Designing a minibinder against a MoaD family protein

The target is a MoaD family protein from Eggerthellaceae: MLVKFFATYRQIAGCKSCDVPAPQDVLALMEELSKRWPEFRNLILNEDGTDKGDDVIIMVNGRHIEHLEGVATPLTEQDYVAVTPLVAGG

The starting binder is: SRREEVRRLFEEFVRHFERGEKREAQRYLIAFLLLASPEELRAYLRYLRRRYGEKARAYYRLFSDALQ

All structures here are predicted, and every effect on binding is a computed judgement of the modelled interface, not a measurement.

1. Problem: Binder F17, in helix 1, has no steady target contact, while R27, in helix 2, lies against target I57 and H64 and forms a salt bridge with E66. What do F17I and R27Y do? Solution: Computed binding holds level, so the starting design stays. I17 also sits idle. Y27 keeps the arginine's partners, adds target M59 and hydrogen-bonds to E66, suggesting that the salt bridge is replaceable.

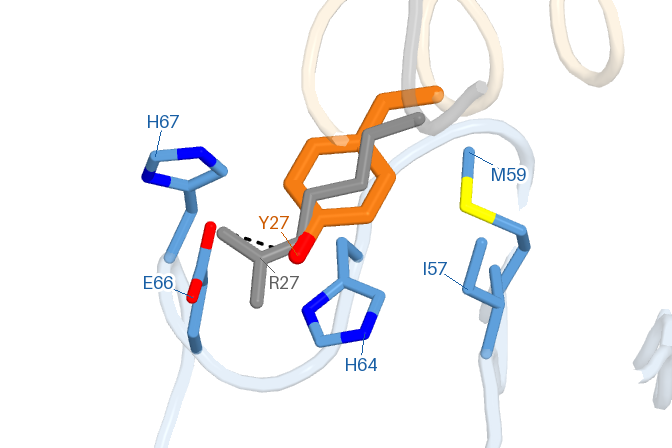
R27Y beside target I57, M59, H64 and E66, with the old side chain gray, the new one orange and target residues blue. The close-ups each come from a single predicted structure, whose polar contacts are dashed; the text counts only contacts that most of the models share.

2. Problem: Binder R23 forms a salt bridge with target D54, and L62, in helix 4, rests on target F6 and V87. How does a variant with R23D and L62M fare? Solution: Predicted affinity is far lower, and the binder cannot be reliably placed. Two facing aspartates may repel, or methionine may fit the leucine's spot poorly.

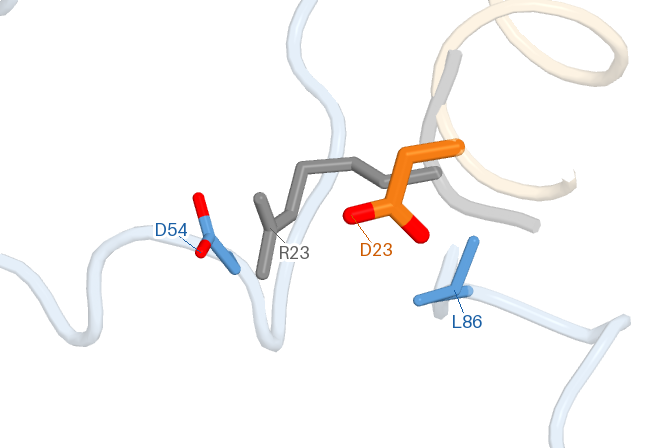
R23D with target D54 and L86.

3. Problem: Binder Q26 touches target I57 and L86 and hydrogen-bonds to T84 and the backbone of P85 and V87. Binder R61 leans on target A7. What follows from Q26E and R61K? Solution: Computed binding goes down. E26 keeps only the V87 hydrogen bond, and K61 just grazes A7. Glutamate lacks the amide's hydrogen-bond donor, a plausible part of the loss.

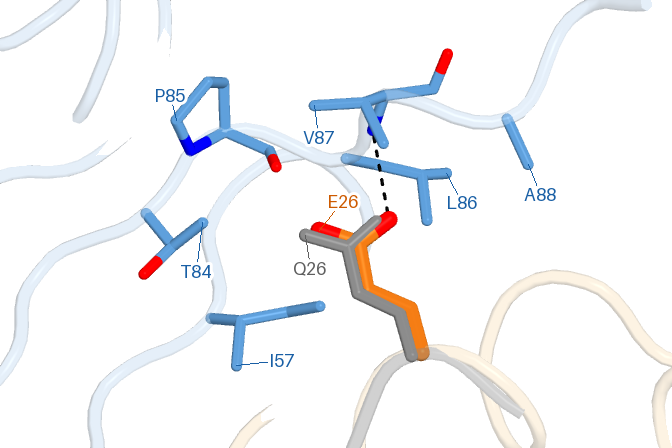
Q26E with target I57 and T84 through A88.

4. Problem: Binder A31 skims target M59 and G62. Binder D65 touches target F6, hydrogen-bonds to the A7 backbone and forms a salt bridge with R10. What happens with A31F and D65W? Solution: The variant is far inferior by the score and has no dependable binding position. Either ring could crowd the interface, and tryptophan cannot pair with R10's charge.

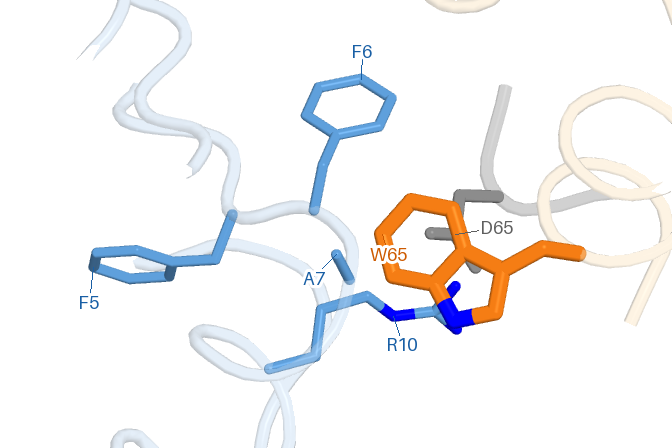
D65W with target F6, A7 and R10.

5. Problem: Binder L34 contacts target F6, Y80 and A82, and D65 pairs with target R10. What about L34I with D65F? Solution: Computed binding drops sharply, leaving the arrangement of the complex uncertain. Losing the aspartate is the feature shared with variant 4, though isoleucine's branching could also matter.

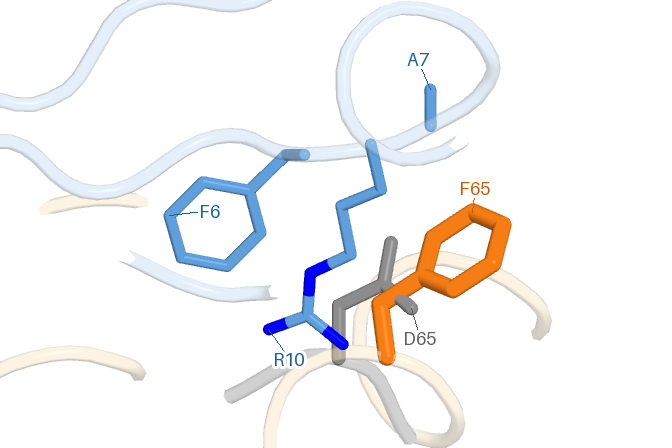
D65F with target F6, A7 and R10.

6. Problem: Binder R27 meets target I57, H64 and E66, and the terminal Q68 hydrogen-bonds through its backbone to target K16. What does R27Y do alongside Q68N? Solution: Predicted affinity is higher, making this the best design so far. Y27 keeps all three partners, now with a hydrogen bond to E66, and N68 keeps the K16 link. R27Y also appeared in the level variant 1, so the accompanying swap seems to matter, but the contacts do not show why.

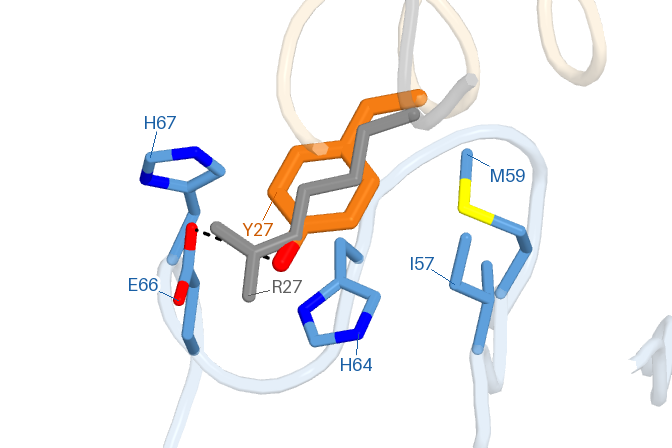
R27Y with target I57, M59, H64 and E66.

7. Problem: In the best design so far, binder K22 touches target A88 and hydrogen-bonds to its backbone, while Q26 bonds to the backbone of target P85 and V87. How do K22F and Q26M compare? Solution: They are inferior by the score. F22 lies on target A88 and G89, and M26 on I57, L86 and V87, but neither makes those hydrogen bonds. New contacts with the target's tail apparently fail to compensate.

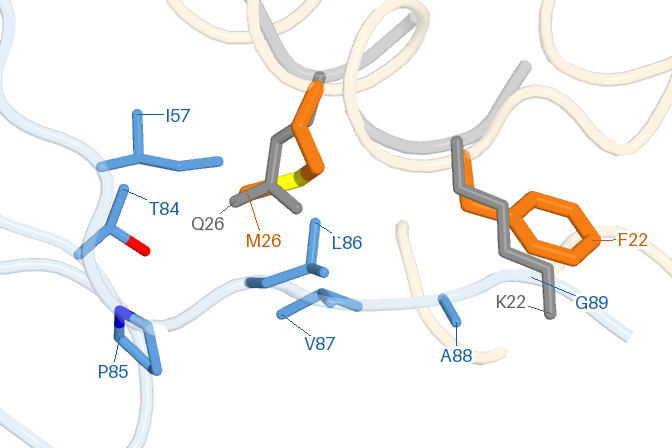
Q26M and K22F with target I57 and T84 through G89.

8. Problem: Binder K22 bonds to target A88, and I30, in helix 2, sits on target F6, M59 and T84. What comes of K22A and I30M? Solution: Computed binding goes up, and both swaps are carried forward. A22 only brushes target L86 and A88, so the lysine's bond looks dispensable. M30 keeps the same three partners, while binder L34 gains target M59 and A82. Flexible methionine may let the helix settle onto this largely nonpolar patch, though neither swap is tested alone.

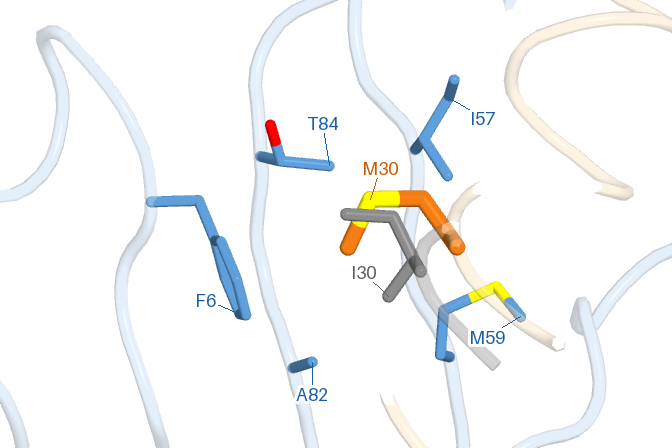
I30M with target F6, M59, A82 and T84.

9. Problem: In helix 4, binder Y59 covers target V87 and A88, and L62 contacts target F6 and V87. What is the effect of Y59K and L62I? Solution: Predicted affinity is much lower, and no trustworthy placement emerges. Lysine brings charge to a nonpolar contact, and isoleucine branches nearer the backbone. With variant 2, this hints that the spot needs leucine's shape.

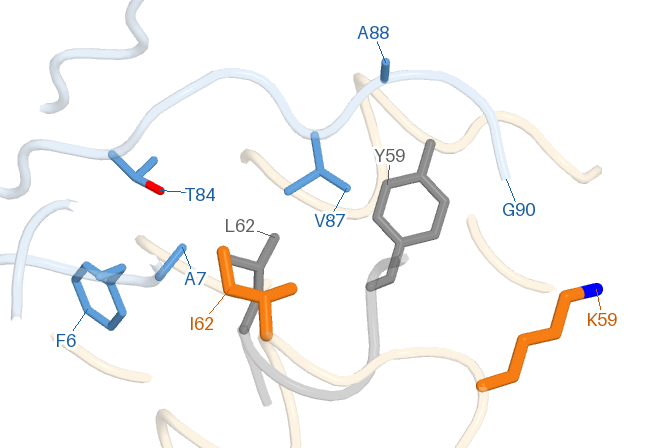
L62I and Y59K with target F6, V87 and A88.

10. Problem: Binder A58 touches target V87 and A88, while D65 engages target F6, A7 and R10 and makes backbone hydrogen bonds to K4 and R10. Where do A58S and D65G lead? Solution: Computed binding falls steeply. S58 retains only V87, G65 retains only its backbone bonds, and binder R61 loses its hydrogen bond to target A7. Since glycine adds no bulk, the repeated losses at 65 more likely reflect the missing aspartate than crowding alone.

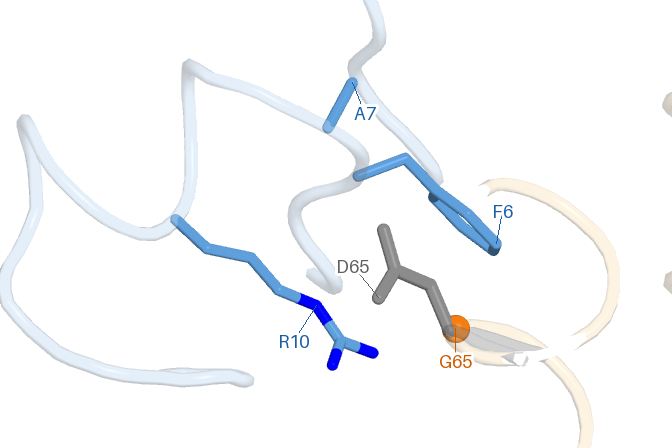
D65G with target F6, A7 and R10.

11. Problem: Binder R23 now touches target D54 and L86 and forms a salt bridge with E66. Binder Y27 contacts target I57 and H64 and hydrogen-bonds to E66. What do R23Q and Y27F change? Solution: Predicted affinity is about the same, and neither swap is kept. Q23 hydrogen-bonds to D54, and F27 touches only H64. Both links to E66 vanish at no evident cost, so this edge of the site seems tolerant.

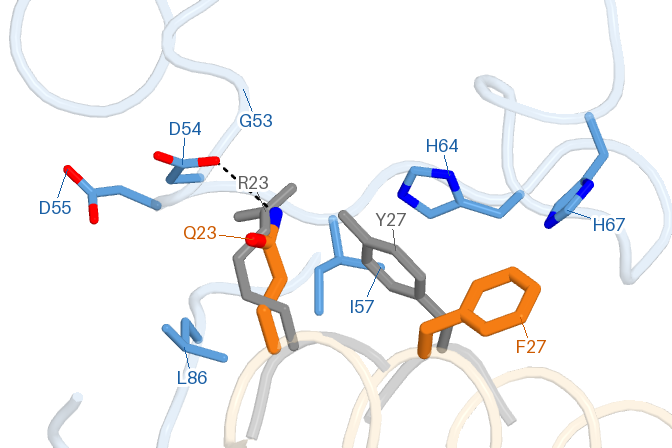
Y27F and R23Q with target D54, I57, H64 and L86.

12. Problem: Binder E24, in helix 2, has no lasting target contact, and Y27 reaches target I57, H64 and E66. What results from E24R and Y27I? Solution: The variant is superior by the score and becomes the best design so far. R24 forms a salt bridge with E66, I27 rests on I57 and H64, and binder Q26 regains its hydrogen bond to target T84. The pair may divide the work well, one matching the charge and the other the nonpolar surface.

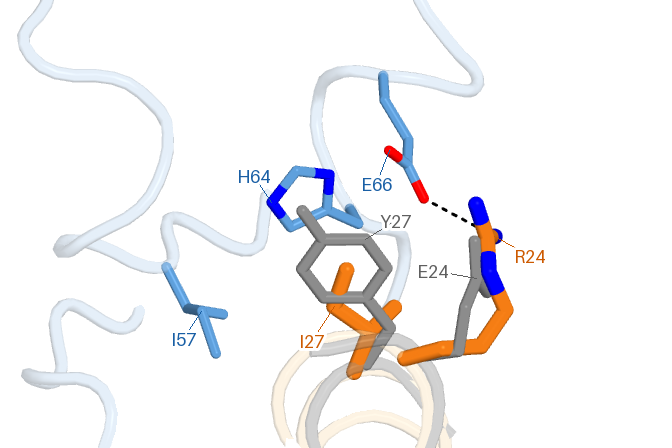
Y27I and E24R with target I57, H64 and E66.

13. Problem: Binder L34 spans target M59, G62, Y80 and A82, and A58 touches target V87 and A88. How do L34T and A58I perform? Solution: Computed binding is essentially unchanged, so the best design so far stands. T34 keeps just G62 and Y80, while I58 keeps both of the alanine's partners. Both positions may be forgiving, or one swap may offset the other.

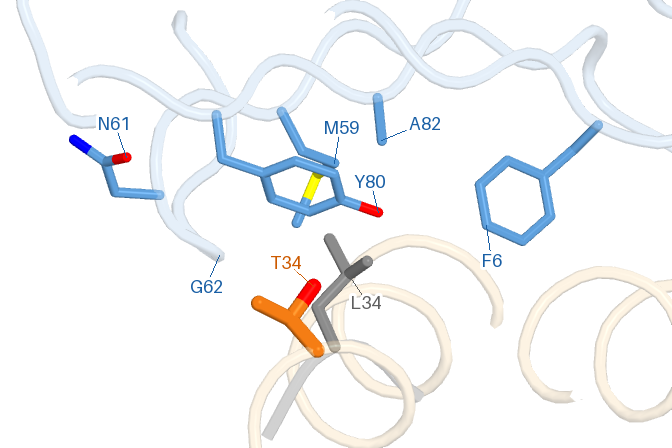
L34T with target M59, G62, Y80 and A82.

14. Problem: Binder M30 lies on target F6, M59 and T84, and D65 holds its salt bridge with target R10. What happens under M30Q and D65Q? Solution: Predicted affinity is far lower, with no reliable model of the complex. One glutamine puts a polar group on a greasy patch, and the other removes the charge facing R10. Either could account for the loss.

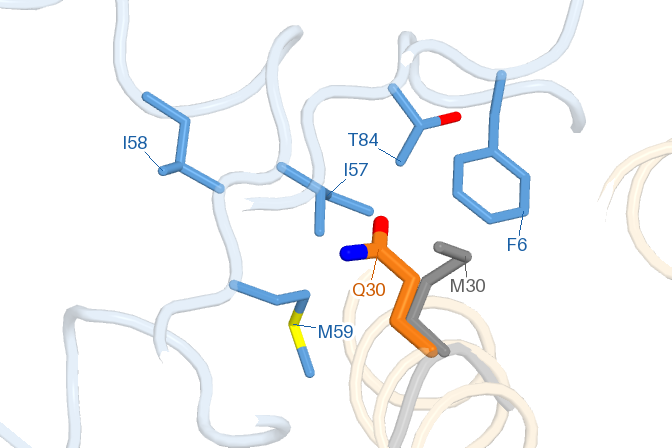
M30Q, overlaid on the earlier design's pose, with target F6, I57, M59 and T84.

15. Problem: Binder I27 contacts target I57 and H64, and Y59 covers target V87 and A88. What do I27F and Y59F bring? Solution: Computed binding goes down. F59 keeps the tyrosine's contacts and F27 adds target E66, but binder R24 loses its salt bridge to E66 and Q26 its bond to target T84. Phenylalanine at 27 seemed harmless in variant 11, before R24 arrived, so here the ring may obstruct that arginine.

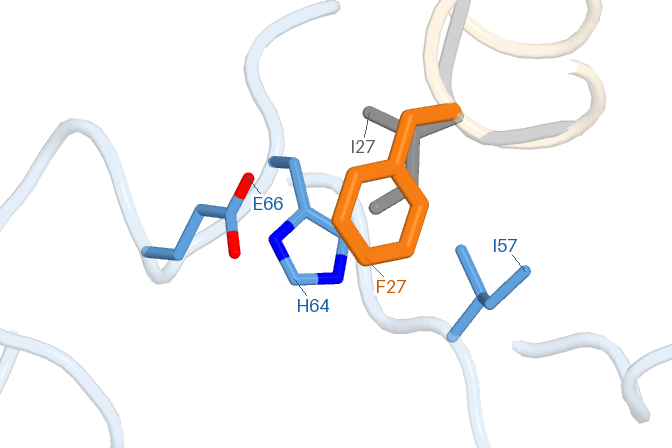
I27F with target I57, H64 and E66.

16. Problem: Binder Q26 hydrogen-bonds to target T84, P85 and V87, and R61 to target Q11 and the A7 backbone. What is the result of Q26K and R61W? Solution: The variant is inferior by the score, and by a wide margin. K26 bonds to the backbone of P85 and L86 but loses T84 and V87, while W61 touches only target G90. Lysine cannot both donate and accept hydrogen bonds as glutamine does, and the loss of R61's bonds probably adds to the cost.

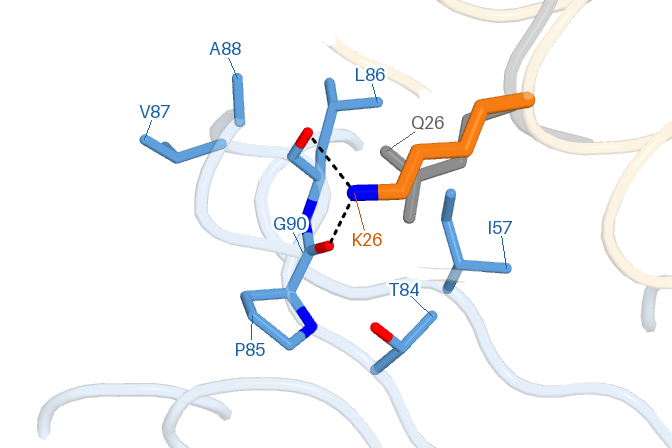
Q26K with target I57 and T84 through A88.

The best design overall is variant 12, which carries K22A, E24R, R27I, I30M and Q68N. Its interface is confidently modelled, and its predicted affinity is far higher than the starting binder's: SRREEVRRLFEEFVRHFERGEARRAQIYLMAFLLLASPEELRAYLRYLRRRYGEKARAYYRLFSDALN

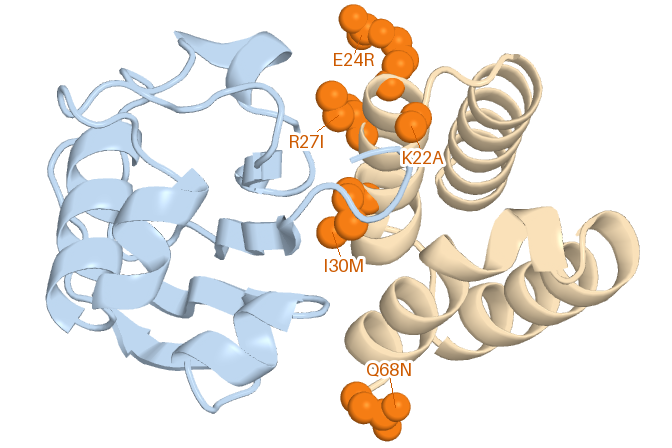
The whole final complex, with the target pale blue, the binder pale orange and side chains that differ from the start as orange spheres.

What does this target want? The predictions favor a nonpolar core from binder helices 2 and 4: methionine at 30 on target F6, M59 and T84, leucine at 62 on F6 and V87, and tyrosine at 59 over V87 and A88. Around that core they favor specific polar groups: aspartate at 65 facing target R10, glutamine at 26 bonding to T84, P85 and V87, and arginine at 61 by A7 and Q11. Near target E66 they prefer arginine at 24 combined with isoleucine at 27. Alanine suffices at binder position 22, and 34 and 58 appear to allow some variety.

The predictions argue against replacing binder D65, Q26, R61 or L62, and against an acid at 23, a polar side chain at 30, lysine at 59, or a ring at 27 beside R24. Every swap comes with a partner, so these preferences are inferences, firmest at 65 and 26, where several different replacements all accompany lower computed binding.